The target is a RelE family toxin of a type II toxin-antitoxin system from Mycobacteriales.

Target sequence: MGLAPDDPRYKIEYERSALAELKRVEPVSQRKAIADAIRDLRFEPRPDGCTKLSGRSGYRIRIGGYRVIYLIDDQADVVTVTMVGNRGAIYKRRN

Starting nanobody, numbered sequentially along the chain: DVQLQASGGGSVQAGGSLRLSCVASQNIDLFDYMGWYRQVPGSQRERVALITSVRAYYAGSVEGRFTISRDNAKNSIYLQMNNLKPEDSAVYYCRARSSDSYWGQGTQVTVSS

Structure prediction before any mutation:
Amino acid sequence: MGLAPDDPRYKIEYERSALAELKRVEPVSQRKAIADAIRDLRFEPRPDGCTKLSGRSGYRIRIGGYRVIYLIDDQADVVTVTMVGNRGAIYKRRN
Amino acid sequence: DVQLQASGGGSVQAGGSLRLSCVASQNIDLFDYMGWYRQVPGSQRERVALITSVRAYYAGSVEGRFTISRDNAKNSIYLQMNNLKPEDSAVYYCRARSSDSYWGQGTQVTVSS
């Protein structure tokens, strides 16, 4: 059995605050859905439905009423999750 | 101690269809992802399709012709292969990934012109 040649390109890292935000999401099913969507960025960090942010660095995806803000480093093959929150929380932090 | 049982390979004329099945010995929700890979003699094993709890991903050479799907109740994934071409001939393997990687035995697909 040889090595699998097509493991995911990107690795996921979290800022400490973003990880704490994710852990506070309720219910568990919503938290899992968000975590799963974040892990899928390993395969494609610019999925259909992502938005490149204006006025700040990074990208956004939506999972229900939640948003995930993240940075992509295509040279290091790293996605860094910087914020997890509902629409209102994300909007307030922008301002 | 995860076991994967792949089946559904065979011989078919170009333009034909085959459906591969892979049954896992445990709940497939516990894996990070599952997928189908293929290998011709003398080449590296290549990814054909992957499926996560969120979506499916395909190699460019099969997109539009192959469909990967999951049936959690049957602990199974499937690969529907339509419009088969001779270059699709290979041994196909299913894989389940968690902290470790688990592979099924290969199933031969042979497409003749």
């Amino acid at each position: 059995m040889g090595l699998a040649p097509d493991d995911p390109r990107y690795k996921i890292e979290y800022e400490r605050s973003a990880l704490a935000e994710l852990k506070r999401v309720e219910p568990v099913s919503q938290r899992k859905a968000i975590a799963d969507a974040i892990r899928d960025l390993r395969f494609e960090p610019r999925p259909d439905g992502c938005t490149k942010l204006s006025g700040r660095s990074g990208y956004r995806i939506r999972i229900g009423g939640y948003r995930v803000i993240y940075l992509i480093d295509d040279q290091a093959d790293v996605v860094t999750v910087t914020m997890v929150g509902n629409r209102g929380a994300i909007y307030k932090r922008r301002n | 101690d995860v076991q994967l049982q792949a089946s559904g390979g065979g011989s078919v004329q170009a333009g034909g269809s085959l459906r591969l099945s892979c049954v896992a010995s445990q709940n497939i929700d516990l894996f990070d992802y599952m997928g189908w890979y293929r290998q011709v003699p003398g080449s590296q094993r290549e990814r054909v399709a992957l499926i996560t709890s969120v979506r499916a991903y395909y190699a460019g050479s099969v997109e539009g012709r192959f469909t990967i799907s999951r049936d959690n109740a049957k602990n199974s994934i499937y690969l529907q292969m339509n419009n088969l071409k001779p270059e699709d001939s290979a041994v196909y393997y299913c894989r389940a990934r968690s902290s470790d990687s688990y592979w099924g035995q290969g199933t031969q697909v042979t497409v003749s012109s």

All structures and binding outcomes here are computed predictions, not measurements.

Problem. How does the starting nanobody respond to D32K in CDR1 and Y57F in CDR2?

Solution. The pair is predicted to be strongly deleterious, with no reliable binding pose. Binder Asp32 forms salt bridges with target Arg39 and Arg42, which lysine would probably repel. Binder Tyr57 packs against target Asp40 and Phe43 and hydrogen-bonds to Asp40, using a hydroxyl that phenylalanine lacks. Either change could be responsible.

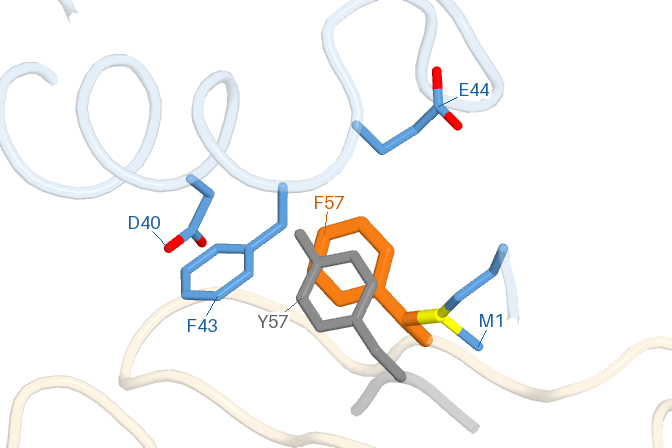
Y57F is shown near target Asp40, Phe43 and Glu44, with the old side chain gray, the new one orange and target residues blue. The close-ups each come from a single predicted structure, whose polar contacts are dashed; only those that persist from model to model count as bonds in the text.

Problem. What follows from L50I and Y57V, both in CDR2?

Solution. This candidate is predicted to be highly deleterious and cannot be placed confidently. Binder Leu50 rests against target Phe43, and isoleucine changes the shape of that surface. Valine at 57 gives up both ring and hydroxyl, plausibly stripping contacts from target Asp40 and Phe43.

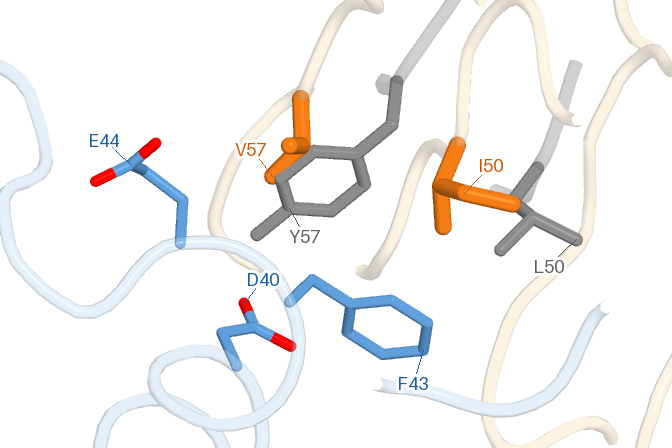
Y57V and L50I appear beside target Asp40, Phe43 and Glu44.

Problem. How does D32Y fare with V54T in CDR2?

Solution. A large deleterious effect is predicted, and the pose becomes uncertain. Tyrosine cannot reproduce the charge pairing with the target's arginines. Threonine adds polarity where binder Val54 lies against Asp36 and Asp40 on a target helix.

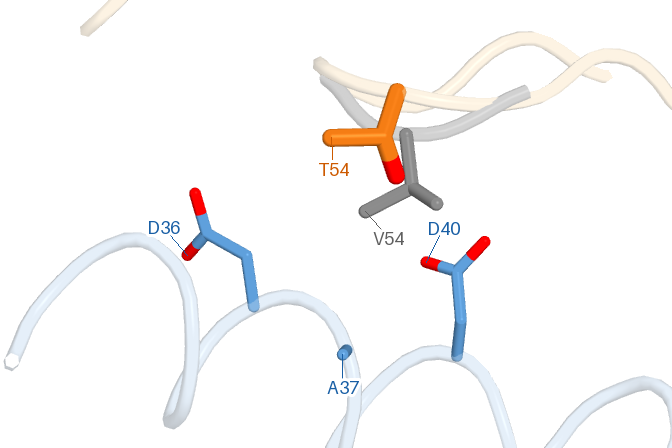
V54T is overlaid on the earlier pose near target Asp36, Ala37 and Asp40.

Problem. What do S53D and R55K do in CDR2?

Solution. They are predicted to be strongly deleterious, leaving no dependable pose. Binder Ser53 hydrogen-bonds to target Asp36, so aspartate would likely bring like charges together. Lysine retains the charge of binder Arg55, though perhaps not the geometry of its salt bridge with target Asp40.

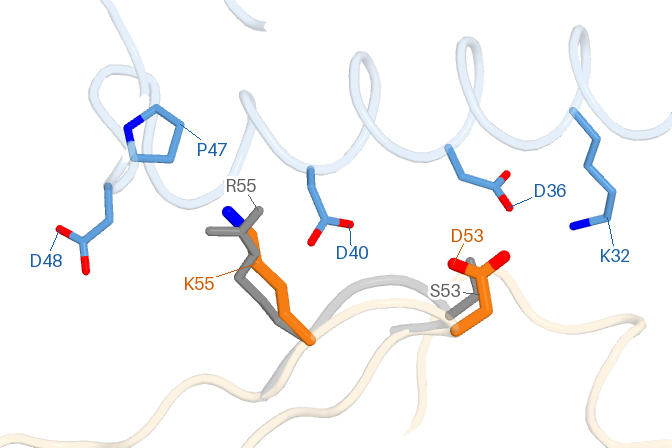
S53D and R55K are overlaid on the earlier pose near target Lys32, Asp36 and Asp40.

Problem. What is the effect of Y33E in CDR1 with V54L?

Solution. The combination is predicted to be very deleterious, and docking is unresolved. Binder Tyr33 packs against target Pro8 and Phe43, a nonpolar patch probably ill suited to glutamate. Leucine at 54 may also crowd the target helix.

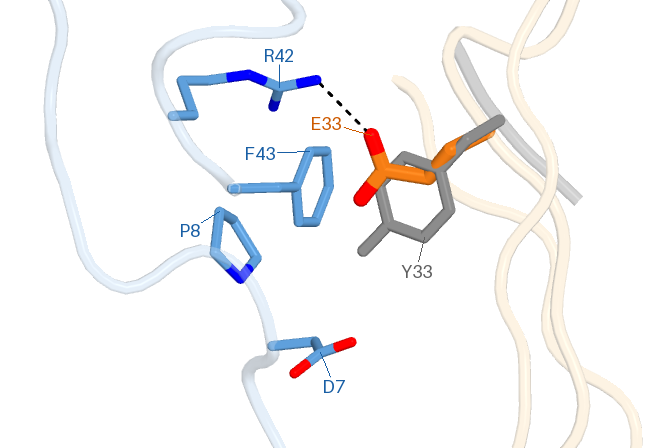
Y33E is shown with target Asp7, Pro8, Arg42 and Phe43.

Problem. How do L50V and S53N compare with the starting design?

Solution. Together they are predicted to be beneficial, and this candidate becomes the working design. The smaller binder Val50 still packs against target Phe43. Binder Asn53 loses serine's hydrogen bond and only grazes target Lys32 and Asp36. That bond appears dispensable, but the contacts do not explain the gain.

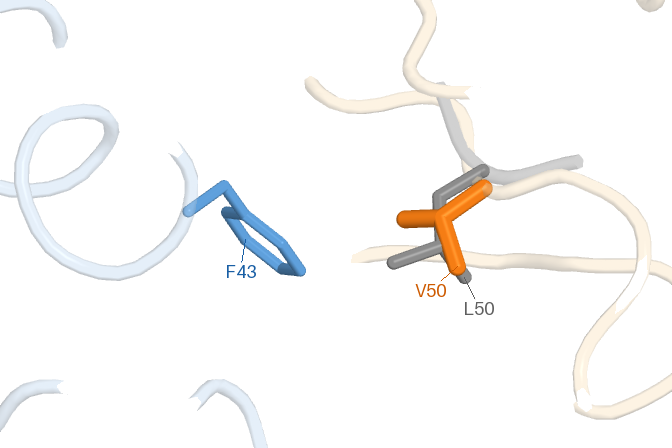
L50V is shown beside target Phe43.

Problem. What happens when the working design takes N53S and V54S?

Solution. The result is predicted to be strongly deleterious. Binder Ser53 regains its hydrogen bond to target Asp36, and Ser54 trades valine's packing for a hydrogen bond to target Asp40. The new bonds may not repay the lost packing and the cost of removing water from polar groups.

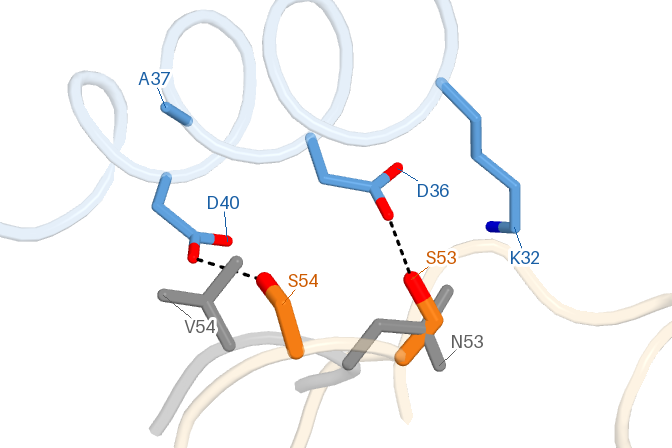
V54S and N53S appear with target Lys32, Asp36, Ala37 and Asp40.

Problem. What comes of Y33W with N53I?

Solution. These substitutions are predicted to be highly deleterious, yielding no trustworthy pose. Tryptophan may be too bulky beside target Pro8 and Phe43, while isoleucine puts a nonpolar group near charged target Lys32 and Asp36.

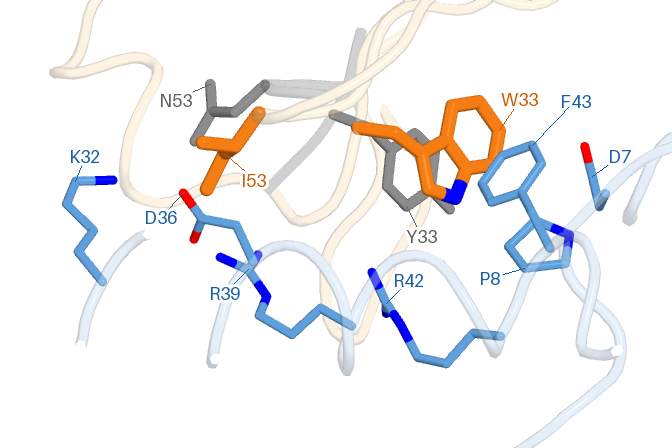
Y33W and N53I are shown near target Pro8, Lys32, Asp36 and Phe43.

Problem. How does I28L in CDR1 fare with T52S and N53S in CDR2?

Solution. The trio is predicted to be strongly deleterious, and its placement is uncertain. Binder Ile28 has no lasting target contact. Binder Thr52 hydrogen-bonds to target Asp40 and packs against Asp40 and Phe43. Serine keeps the hydroxyl but drops a methyl group that may support this packing.

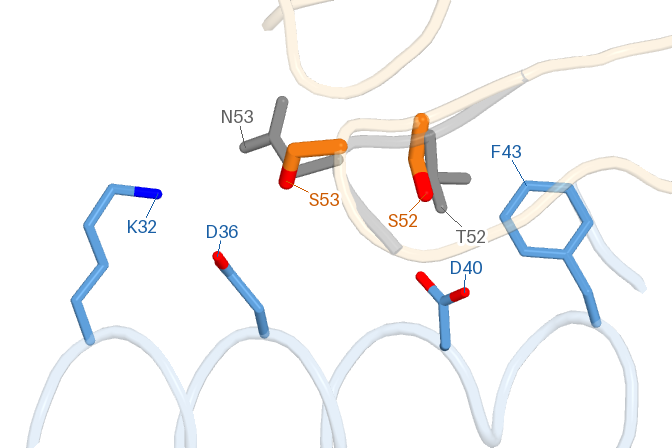
T52S and N53S are overlaid on the earlier pose near target Asp36, Asp40 and Phe43.

Problem. What if T52S is paired with V54A?

Solution. The pairing is predicted to be very deleterious, with no convincing pose. Both substitutions trim side chains that pack against target Asp40. T52S is shared with the previous candidate, which casts suspicion on it without isolating its effect.

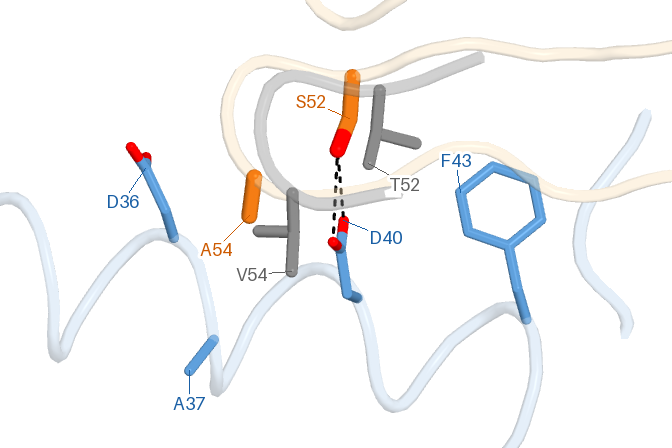
V54A and T52S appear with target Asp36, Ala37, Asp40 and Phe43.

Problem. What do Y33F, V54A and R55G do together?

Solution. They are predicted to be strongly beneficial, and all three enter the working design. Binder Phe33 keeps its packing against target Pro8 and Phe43 and adds Arg42. Binder Ala54 retains packing only with target Asp36. Binder Arg55 by now merely brushes target Asp40 and Pro47, so glycine sacrifices little and may let CDR2 bend more freely.

Contacts also shift around Asp7, in a target loop. In the binder, framework Tyr37 gains packing and a hydrogen bond there, framework Arg47 gains packing, and CDR3 Arg97 loses its salt bridge. The nanobody may be seating differently, though no single substitution can take the credit.

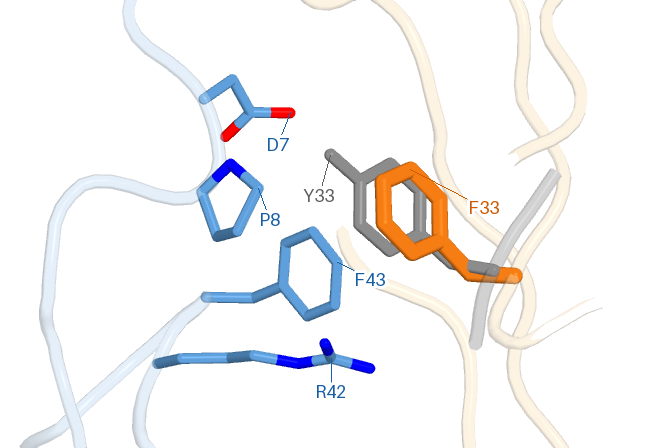
Y33F is shown with target Asp7, Pro8, Arg42 and Phe43.

Problem. How does this working design respond to D32S and F33Y?

Solution. The change is predicted to be highly deleterious, and the pose is no longer reliable. Serine removes the charge that pairs with target Arg39 and Arg42. Tyrosine at 33 supported a pose in earlier designs, so the lost salt bridges are the likelier cause.

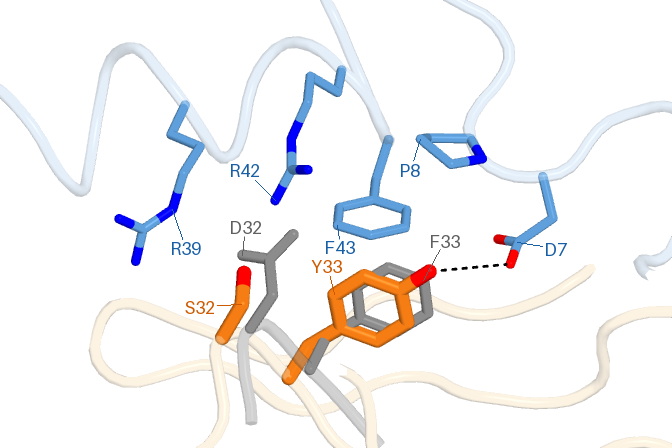
F33Y and D32S appear near target Pro8, Arg39, Arg42 and Phe43.

Problem. What is the outcome of D32Q with Y57R?

Solution. Predicted to be strongly deleterious, this candidate has no settled pose. Neutral glutamine cannot form the salt bridges of binder Asp32. Arginine might complement the target's acids, but it removes the ring of binder Tyr57, which now packs against target Glu44 as well as Asp40 and Phe43.

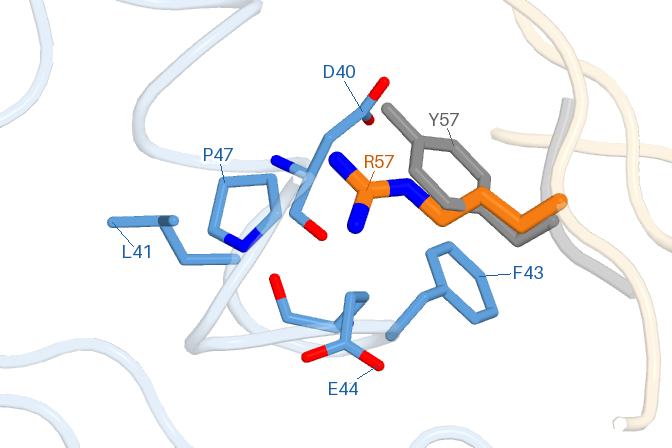
Y57R is overlaid on the earlier pose near target Asp40, Phe43 and Glu44.

Problem. What do D100S and S101D do in CDR3?

Solution. The exchange is predicted to be beneficial and joins the working design. Neither position touches the target consistently, before or after, so contacts offer no explanation. Moving the negative charge by one residue might alter the loop's shape or electrostatics.

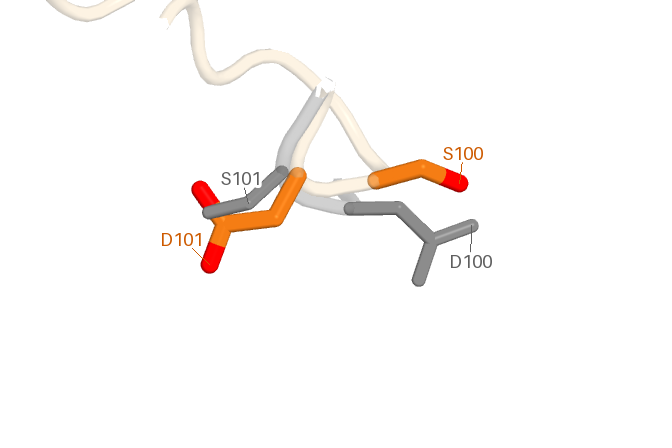
D100S and S101D are shown, with no target residue close enough to draw.

Problem. How do F33W, T52S and A56P fare?

Solution. A large deleterious effect is predicted, with docking unresolved. Tryptophan may overfill the space by target Pro8 and Phe43, and serine may loosen packing on target Asp40 and Phe43. Binder Ala56 has no stable target contact, but proline could distort CDR2 next to Tyr57.

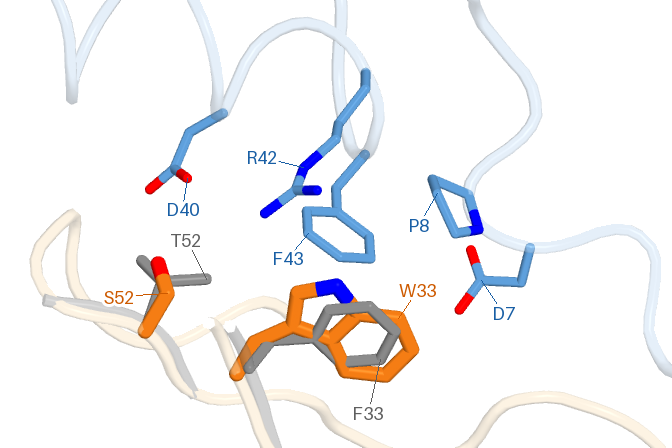
F33W and T52S are overlaid on the earlier pose near target Pro8, Asp40 and Phe43.

Problem. What results from F33Y, G55A and Y57M?

Solution. The set is predicted to be very deleterious and gives no dependable pose. Methionine lacks the ring and hydroxyl with which binder Tyr57 engages target Asp40. The other substitutions restore a hydroxyl near target Pro8 and Phe43 and may restrict the backbone at 55.

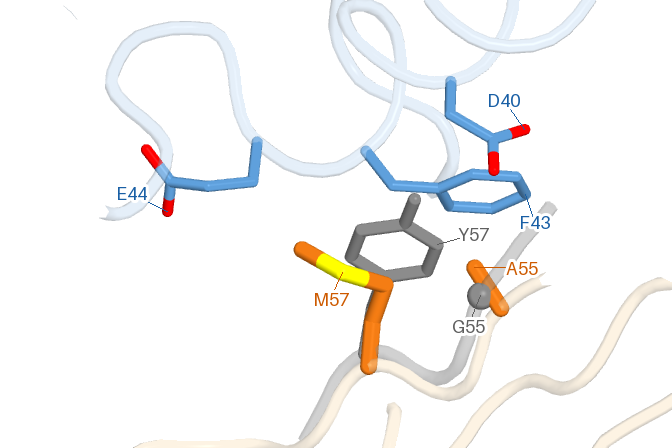
Y57M and G55A are overlaid on the earlier pose near target Asp40, Phe43 and Glu44.

Problem. What about F33S, T52A and Y57W?

Solution. These are predicted to be strongly deleterious, leaving the placement uncertain. All three alter binder side chains that pack against target Phe43. Serine removes a ring, alanine cannot hydrogen-bond to target Asp40, and tryptophan probably cannot match tyrosine's bonding geometry.

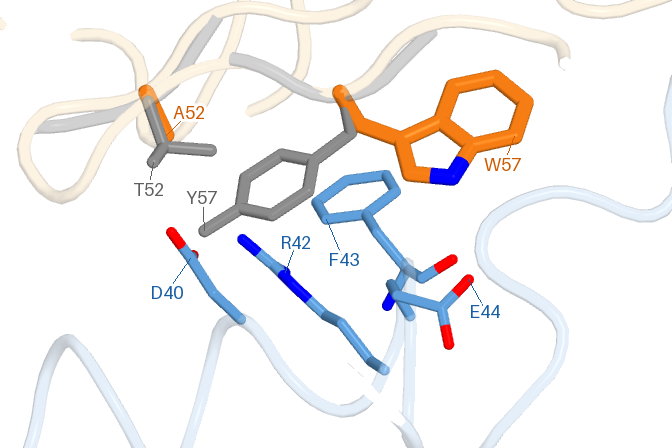
Y57W and T52A are overlaid on the earlier pose near target Asp40, Phe43 and Glu44.

Problem. How does F33N fare with G55A?

Solution. The candidate is predicted to be highly deleterious, without a credible pose. Asparagine is small and polar, probably a poor substitute for a ring against target Pro8 and Phe43. Binder Gly55 only skims target Asp40, so any cost of alanine may lie in loop shape.

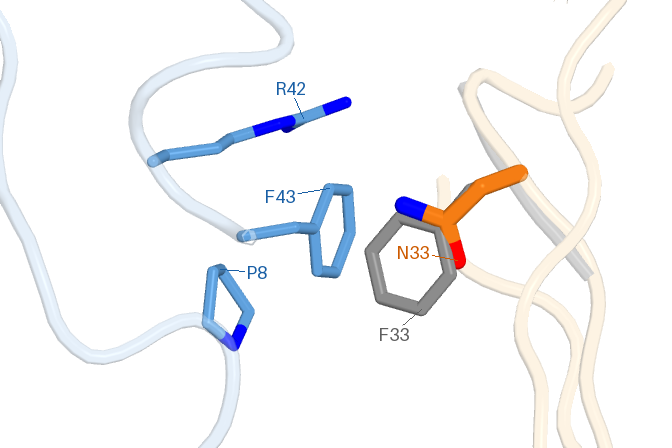
F33N is overlaid on the earlier pose near target Pro8, Arg42 and Phe43.

The best design carries Y33F, L50V, S53N, V54A, R55G, D100S and S101D. It is predicted to bind far better than the start, with a confidently modelled interface.

Final sequence: DVQLQASGGGSVQAGGSLRLSCVASQNIDLFDFMGWYRQVPGSQRERVAVITNAGAYYAGSVEGRFTISRDNAKNSIYLQMNNLKPEDSAVYYCRARSSSDYWGQGTQVTVSS

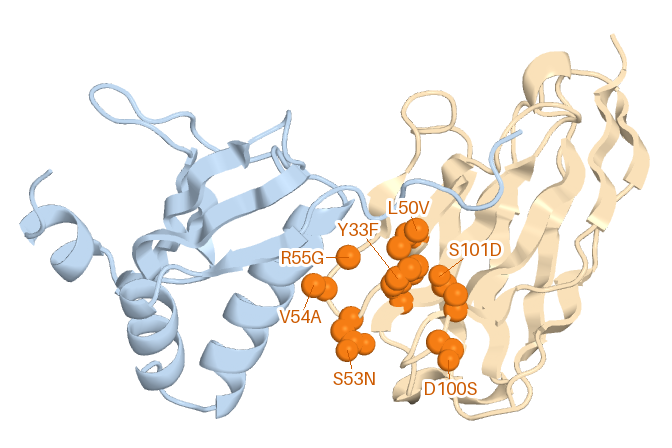
The final complex shows the target in pale blue, the binder in pale orange and the changed side chains as orange spheres.

The predictions favor a binder that surrounds target Phe43 with Phe33, Val50, Thr52 and Tyr57. Binder Thr52 and Tyr57 also supply hydroxyls for target Asp40, while an acidic residue at 32 pairs with target Arg39 and Arg42. Small residues at 54 and 55 suit the best design. At the target's N-terminal loop, binder Tyr37, Arg47 and Arg95 hold Asp7, and Tyr37 and Trp103 pack against Pro5, although these binder positions were never varied.

The predictions disfavor removing the negative charge at 32, replacing Thr52 or Tyr57, putting tryptophan or a nonaromatic polar residue at 33, and placing a hydroxyl or extra bulk at 54. Because every candidate combines substitutions, each of these preferences remains an inference.